Replacements in a nanobody designed against a Salmonella enterica phage tail protein

The target was a phage tail protein from Salmonella enterica, possibly a single domain of it.

Target sequence: MSSLKKALLSATPEAVPCHLLGIDAFIRRMSAMELIQYDEGISAAREKDDARATVMLSAGLILSAMVTDKGVPYAREDLPTEEEIAGKFDHGAIIDAVSKIQRCSYGTLEEAEKN

Starting nanobody sequence: EVQLVESGGGLVQAGDSLRLSCTASGRTLSTVNVAWFRQAPGKEREFVSVIRWLQGRTDYADSVRGRFSISADSAKNTVYLQMNSLKPEDTAVYYCAVTNPLLFRSYDKGSLYDHWGQGTQVTVSS

Predicted starting complex, target first:
Amino acid sequence: MSSLKKALLSATPEAVPCHLLGIDAFIRRMSAMELIQYDEGISAAREKDDARATVMLSAGLILSAMVTDKGVPYAREDLPTEEEIAGKFDHGAIIDAVSKIQRCSYGTLEEAEKN
Amino acid sequence: EVQLVESGGGLVQAGDSLRLSCTASGRTLSTVNVAWFRQAPGKEREFVSVIRWLQGRTDYADSVRGRFSISADSAKNTVYLQMNSLKPEDTAVYYCAVTNPLLFRSYDKGSLYDHWGQGTQVTVSS
């Protein structure tokens, strides 16, 4: 891998503090492709009236965004399943969490100003 | 519309190797999770392996870890399952399947996969 390619693809995202699903946690900014794939998945599920798929994808986005305070992803076994999230939290709590992750991924002026 | 075609199955002896292929049309596999599942007669379908292309990660069921290897060739839109040291217990119909790459924790749950191939038979005689 070339120096520039390695430098660009090796950057670690910073952890952003976020209160979601009733806890204080840290999330990362999602990549552009991750957000596109989420949006496409939600659109496809809605075309089929597949409410279960919608909830599973939303839970998946939340779990994939969660990191430690150092921006390190959790091991797979340290996270609940999408089914467990969907069974624990109501629709409003899940939608609120997704909204926070989406807004974090576009950045905020507040975070940039604190730098 | 996504179509998945498995190939490479067959009858082999215990200890042999086989390489399965899953080729897609209608969807670029580098934008999805691609998994192999298998179903032996009279048993539930079980997870074998996944390549999470967007995340650059792979995973395996404990029963095949160290013997099977999943890989991909984006130019051919194909995912491979290299199966080494085959055992009679590996006898099954092997299916490839795809799901949204944001399905992060539950990628071993077949019910959450959107599209499936028709399967390829692998038979390992003792």

All structures and binding outcomes here were predicted, with no affinity measurements to support them.

The first mutant, T31A/N100K, was predicted to bind far more weakly than the starting nanobody, the initial incumbent. In CDR1, T31 had only grazed target Q37, whereas N100 in CDR3 had hydrogen-bonded to the Q37 backbone and rested against target L57. The mutant could not be placed reliably. Losing the asparagine contacts was a plausible cause, but the replacements were not tested separately.

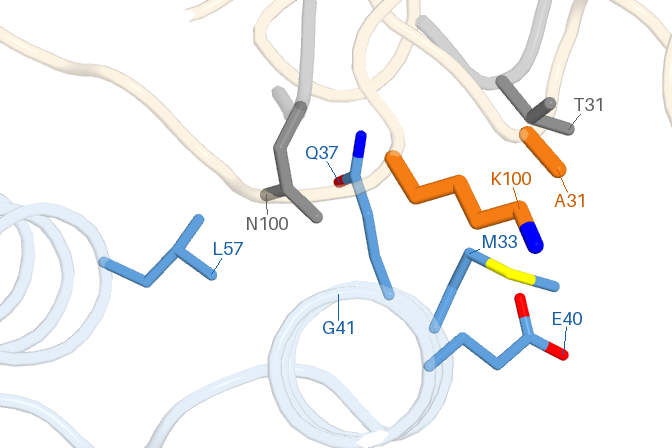
T31A/N100K is shown near target Q37, E40 and L57, with old side chains gray, new ones orange and target residues blue. Each close-up shows one of several predicted models, with close polar atoms joined by dashes; a bond that most other predictions lack is treated as absent in the text.

With S106E in CDR3, computed binding went down sharply. The serine had hydrogen-bonded to target E82 and E83, and no dependable complex emerged without it. A longer, negatively charged side chain was probably repelled by these acidic neighbours.

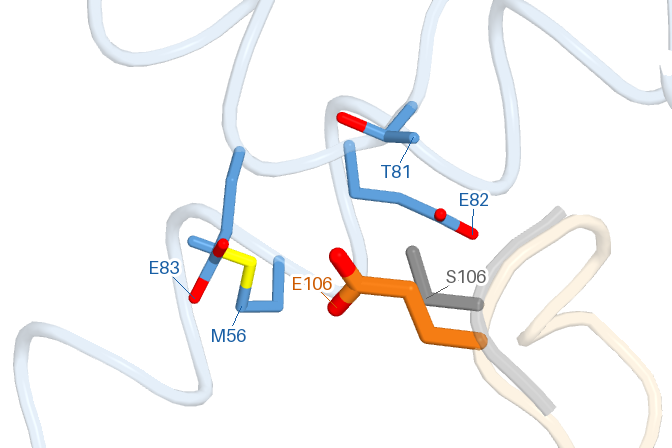
S106E is shown with target T81, E82 and E83.

The CDR3 pair L103N/R105L was predicted to be strongly deleterious. L103 had lain against target E82, while R105 had hydrogen-bonded to target R76, L79 and E82. The mutant's position was uncertain, and either the lost nonpolar surface at 103 or the lost donor groups at 105 could have been responsible.

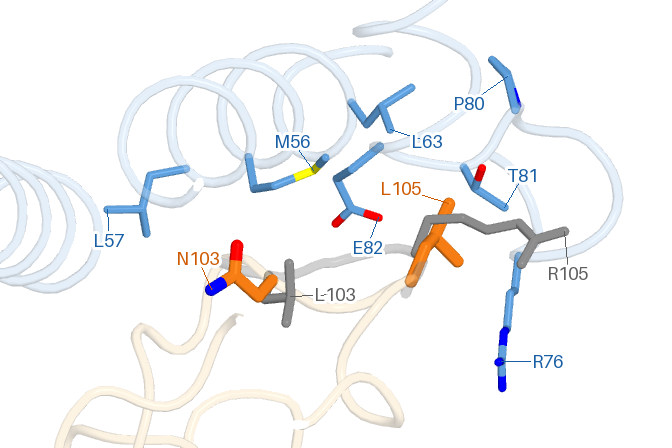
L103N/R105L is shown with target M56, L57, R76 and E82.

L54P/D59L, in CDR2, was predicted to weaken binding greatly. L54 had made hydrophobic contact with target M33, and D59 had sat just within reach of target R76. No reliable arrangement was found. Proline may have distorted the loop, or leucine may have removed a useful charge attraction.

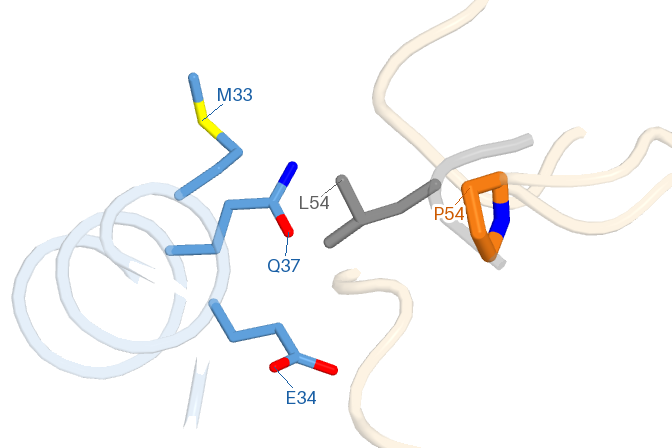
L54P is shown with target M33, E34 and Q37.

R105W sent computed binding far down. The arginine had donated hydrogen bonds to the backbone of target R76 and L79 and lain along P80 and T81. The tryptophan mutant had no well-defined placement, possibly because a broad, rigid indole fitted this target loop poorly.

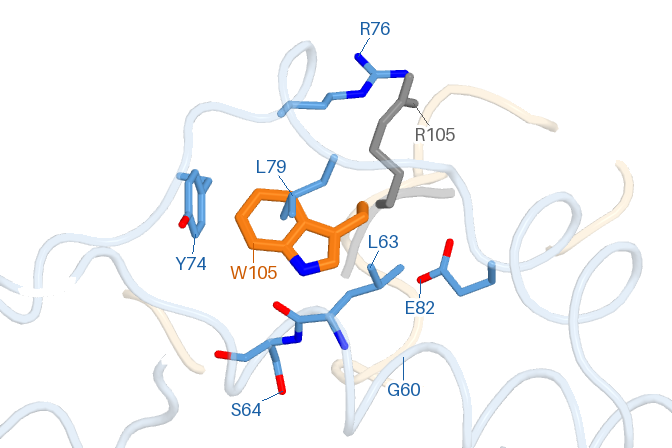
R105W is shown with target L63, R76, L79 and E82.

The CDR3 replacement Y107Q was predicted to be highly deleterious. Y107 had both leaned on and hydrogen-bonded to target R76, and the mutant gave no trustworthy complex. Glutamine can also form hydrogen bonds, so the aromatic face, a good partner for arginine, may have been the important loss.

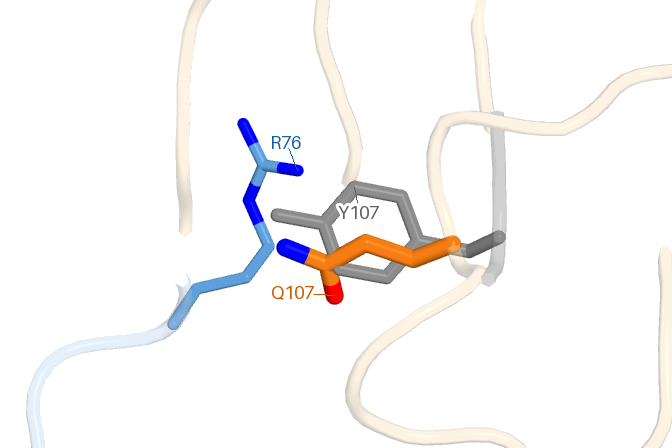
Y107Q is shown beside target R76.

R105Y was predicted to weaken binding. The arginine's contacts along the target loop around R76 gave way to an uncertain placement. As with tryptophan, a large aromatic group may have been hard to accommodate, although the penalty was smaller here.

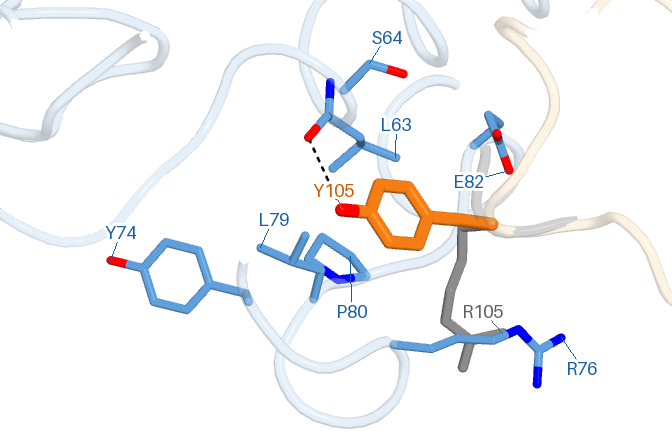
R105Y is shown with target L63, R76, L79 and P80.

With T31N in CDR1, computed binding went up, and this mutant became the incumbent. Where threonine had scarcely reached target Q37, asparagine settled against it. The amide's slightly longer reach probably suited this polar spot on the target helix.

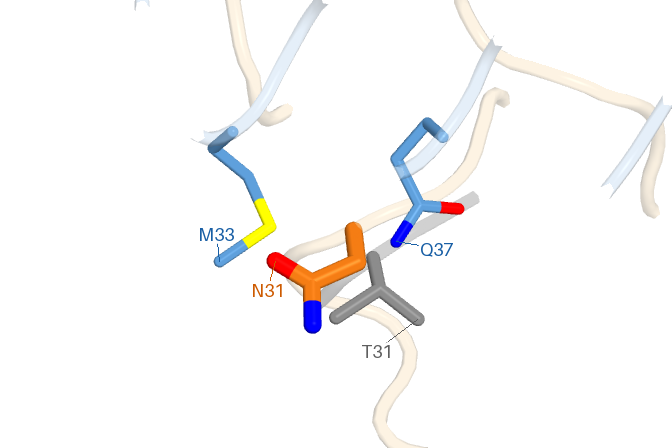
T31N is shown with target M33 and Q37.

On the T31N background, R105I was predicted to be deleterious. Isoleucine kept the main-chain hydrogen bonds to target R76 and E82 and added contact with L63. However, the arginine's bonds to the target backbone at R76 and L79 disappeared, as did its contact with P80 and the bond from binder S106 to the E82 backbone. Added hydrophobic contact apparently did not compensate for the polar losses.

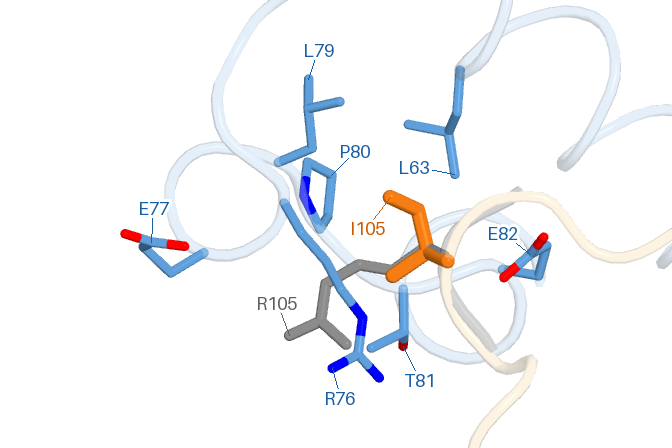
R105I is shown with target L63, R76, L79 and T81.

Computed binding went down with the CDR3 pair F104I/Y107D. F104 had nestled against target L63, S64 and L79; isoleucine retained only S64 among these, though it gained a main-chain bond to R76. D107 exchanged the tyrosine's packing and hydrogen bond for a salt bridge to target R76. Binder D59 also paired with R76, but binder R52 came close to that like charge and binder R27 lost its bond to target Q37. The new salt bridges seemingly did not offset the loss of aromatic packing, though neither replacement could be blamed alone.

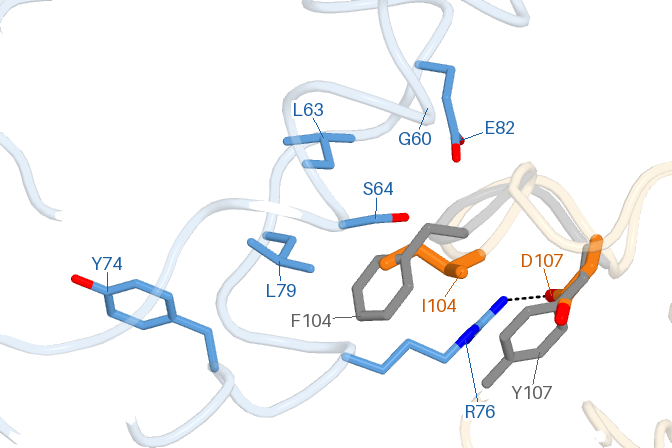
F104I/Y107D is shown with target L63, S64, R76 and L79.

P101Y, in CDR3, was predicted to strengthen binding and was carried forward alongside T31N. Proline had rested on target Q37, whereas tyrosine reached target A53, M56 and L57 and hydrogen-bonded to target R52. Covering this nonpolar helical patch with a ring probably helped. Elsewhere, binder Q55 bonded to target Q37, binder D59 formed a salt bridge with target R76, and binder F104 met target G60. In exchange, binder R27 released target Q37, and binder L54 left target M33 and E34.

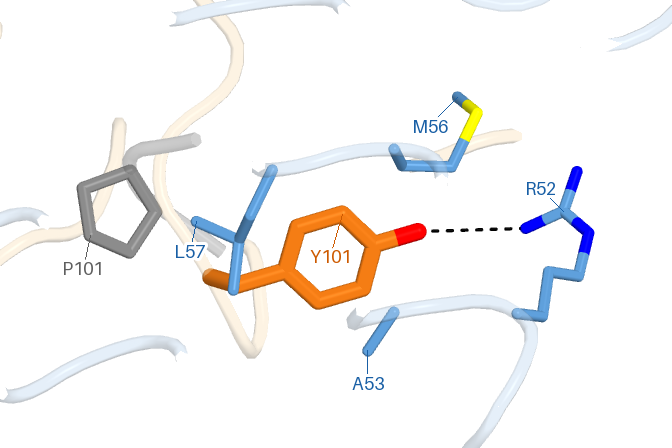
P101Y is shown with target R52, A53, M56 and L57, with the old binder superposed on the new pose.

L112F, late in CDR3, was predicted to weaken binding severely. The leucine had touched target E83, and the mutant could not be positioned with confidence. That modest contact did not explain so large an effect.

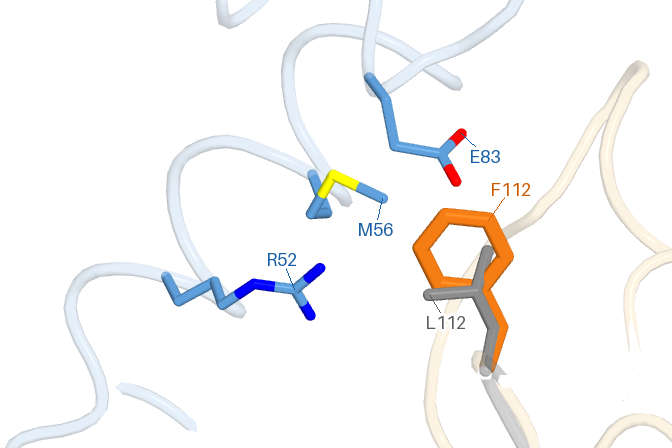
L112F is shown overlaid on the earlier design's pose, near target R52, M56 and E83.

When S106E was tried on the T31N/P101Y incumbent, computed binding again went far down. The serine had still been bonded to target E82 and E83, and glutamate again left the complex unresolved. The same result on both backgrounds supported a need for a small, uncharged side chain.

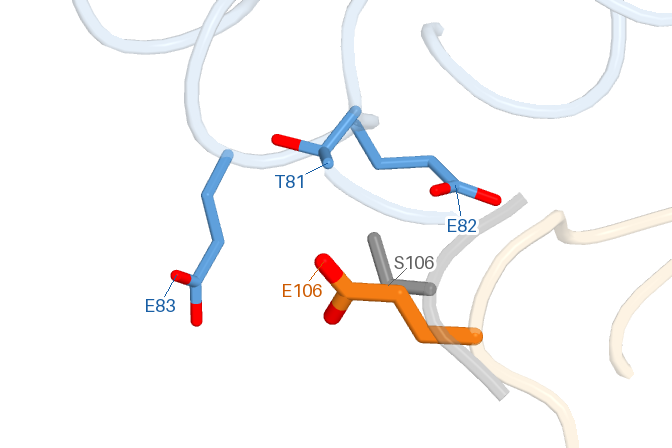
S106E is shown beside target T81, E82 and E83.

L103F/Y107W was predicted to be severely deleterious. L103 had only brushed target M56 and E82, while Y107 had held R76 through packing and a hydrogen bond. No credible placement was obtained. Either larger side chain might have crowded the interface, and tryptophan also lacked the tyrosine hydroxyl.

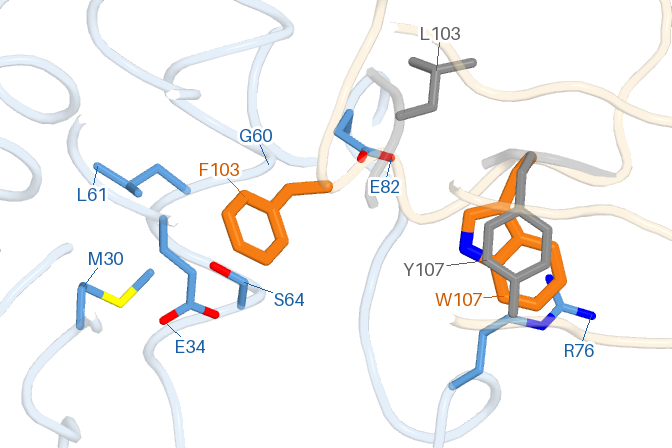
L103F/Y107W is shown overlaid on the earlier design's pose, near target L61, S64, R76 and E82.

R105H/L112I was predicted to be beneficial, and both replacements entered the incumbent. Histidine gave up the arginine's bonds to the target backbone but kept its own main-chain bonds to target R76 and E82 and its packing against R76 and T81. Compact, polar and mostly neutral, it may have relieved repulsion from R76. Unlike leucine, which had touched target E83, I112 made no lasting contact. The nanobody also shifted: its N33 bonded to target Q37 and its L54 returned to target M33 and E34, while its Y101, F104 and S106 lost contacts with target M56, G60 and the E82 backbone, respectively. This mutant alone could not apportion the gain.

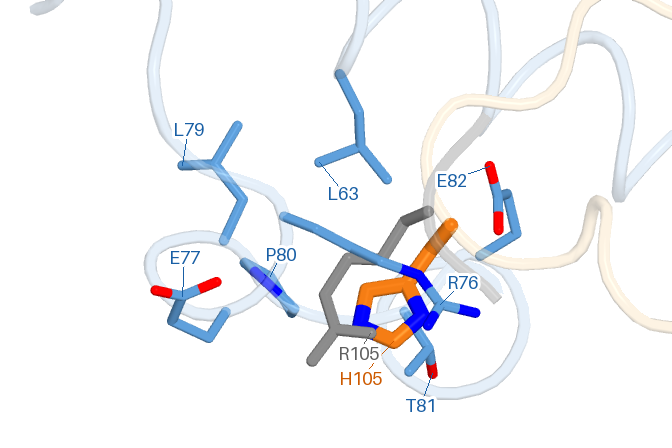
R105H is shown with target R76, L79, T81 and E82.

With N100Y, computed binding went down steeply. The asparagine had by now been lying against target E40, whereas tyrosine only skimmed G41. The nanobody moved, separating its N33 from target Q37 and costing its L54 and Q55 contacts with target E34. The bulky ring probably pushed CDR1 and CDR2 out of register with this helix.

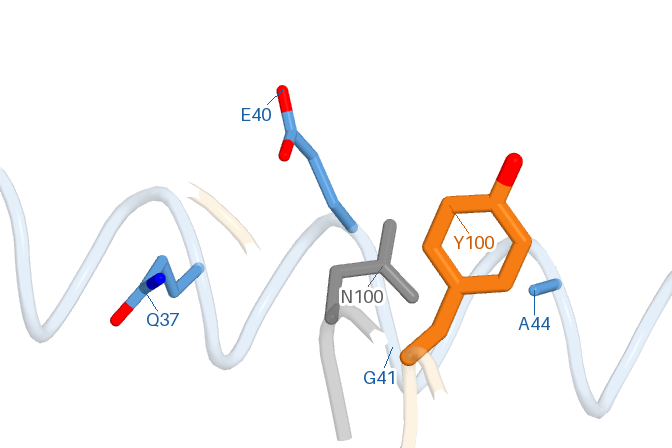
N100Y is shown with target Q37, E40, G41 and A44.

The reversion H105R was predicted to weaken binding greatly. The histidine's contacts with target R76, T81 and E82 gave way to an unreliable placement. Because I112 remained, this isolated histidine as preferable on that background, perhaps by avoiding a like charge beside R76. Neutrality alone could not explain the preference, since tryptophan, tyrosine and isoleucine had each fared worse than arginine earlier.

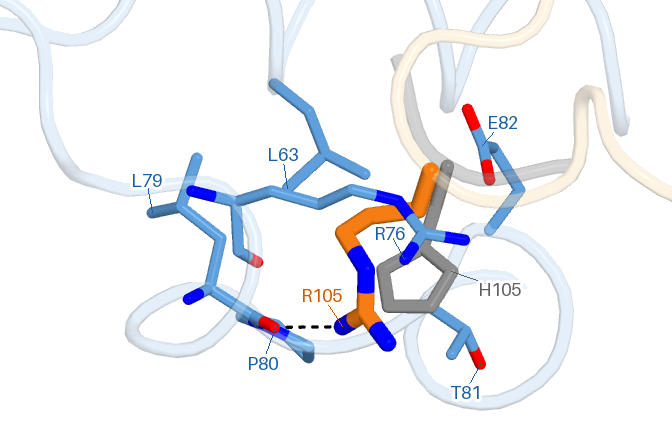
H105R is shown with target R76, P80, T81 and E82.

D59N, in CDR2, was predicted to be strongly deleterious. The aspartate had formed a salt bridge with target R76, and the mutant yielded no dependable complex. Since asparagine is nearly the same size, the missing negative charge was the likeliest cause.

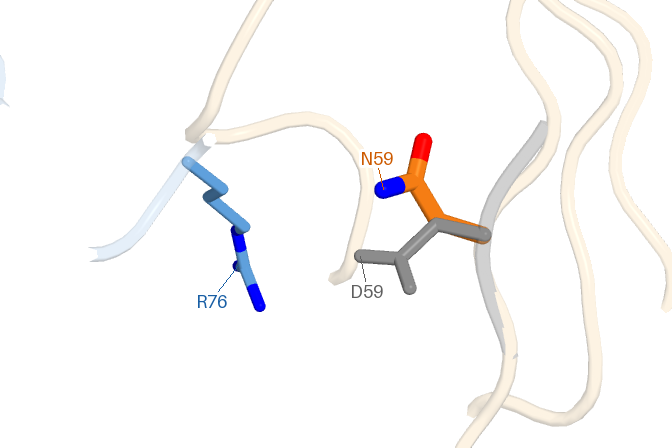
D59N is shown overlaid on the earlier design's pose, beside target R76.

The best design overall was T31N/P101Y/R105H/L112I, which had a confidently modelled interface and was predicted to bind far more strongly than the start.

Final nanobody sequence: EVQLVESGGGLVQAGDSLRLSCTASGRTLSNVNVAWFRQAPGKEREFVSVIRWLQGRTDYADSVRGRFSISADSAKNTVYLQMNSLKPEDTAVYYCAVTNYLLFHSYDKGSIYDHWGQGTQVTVSS

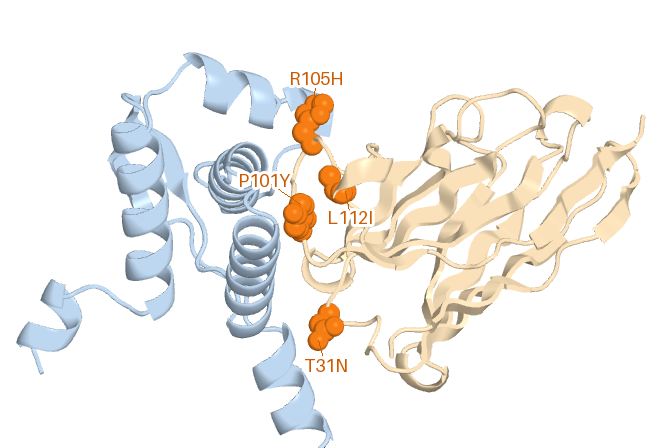
The whole final complex is shown with the target pale blue, the binder pale orange and side chains that differ from the start as orange spheres.

Overall, the predictions favored a binder that surrounded target R76 with acidic side chains at 59 and 108 and a tyrosine at 107, while the main chain of 104 to 106 bonded to target E82. They favored a compact, polar histidine at 105, at least alongside I112, and a small serine at 106. Binder Y101, L103 and F104 supplied aromatic and aliphatic cover for target A53, M56, L57, L63 and L79. Along target M33, E34 and Q37, the preferred binder presented amides at 31, 33 and 55 and leucines at 54 and 102. The predictions argued against glutamate at 106, loss of the charge at 59, glutamine at 107, aromatic bulk at 100 or 112, and large aromatic or purely aliphatic side chains at 105.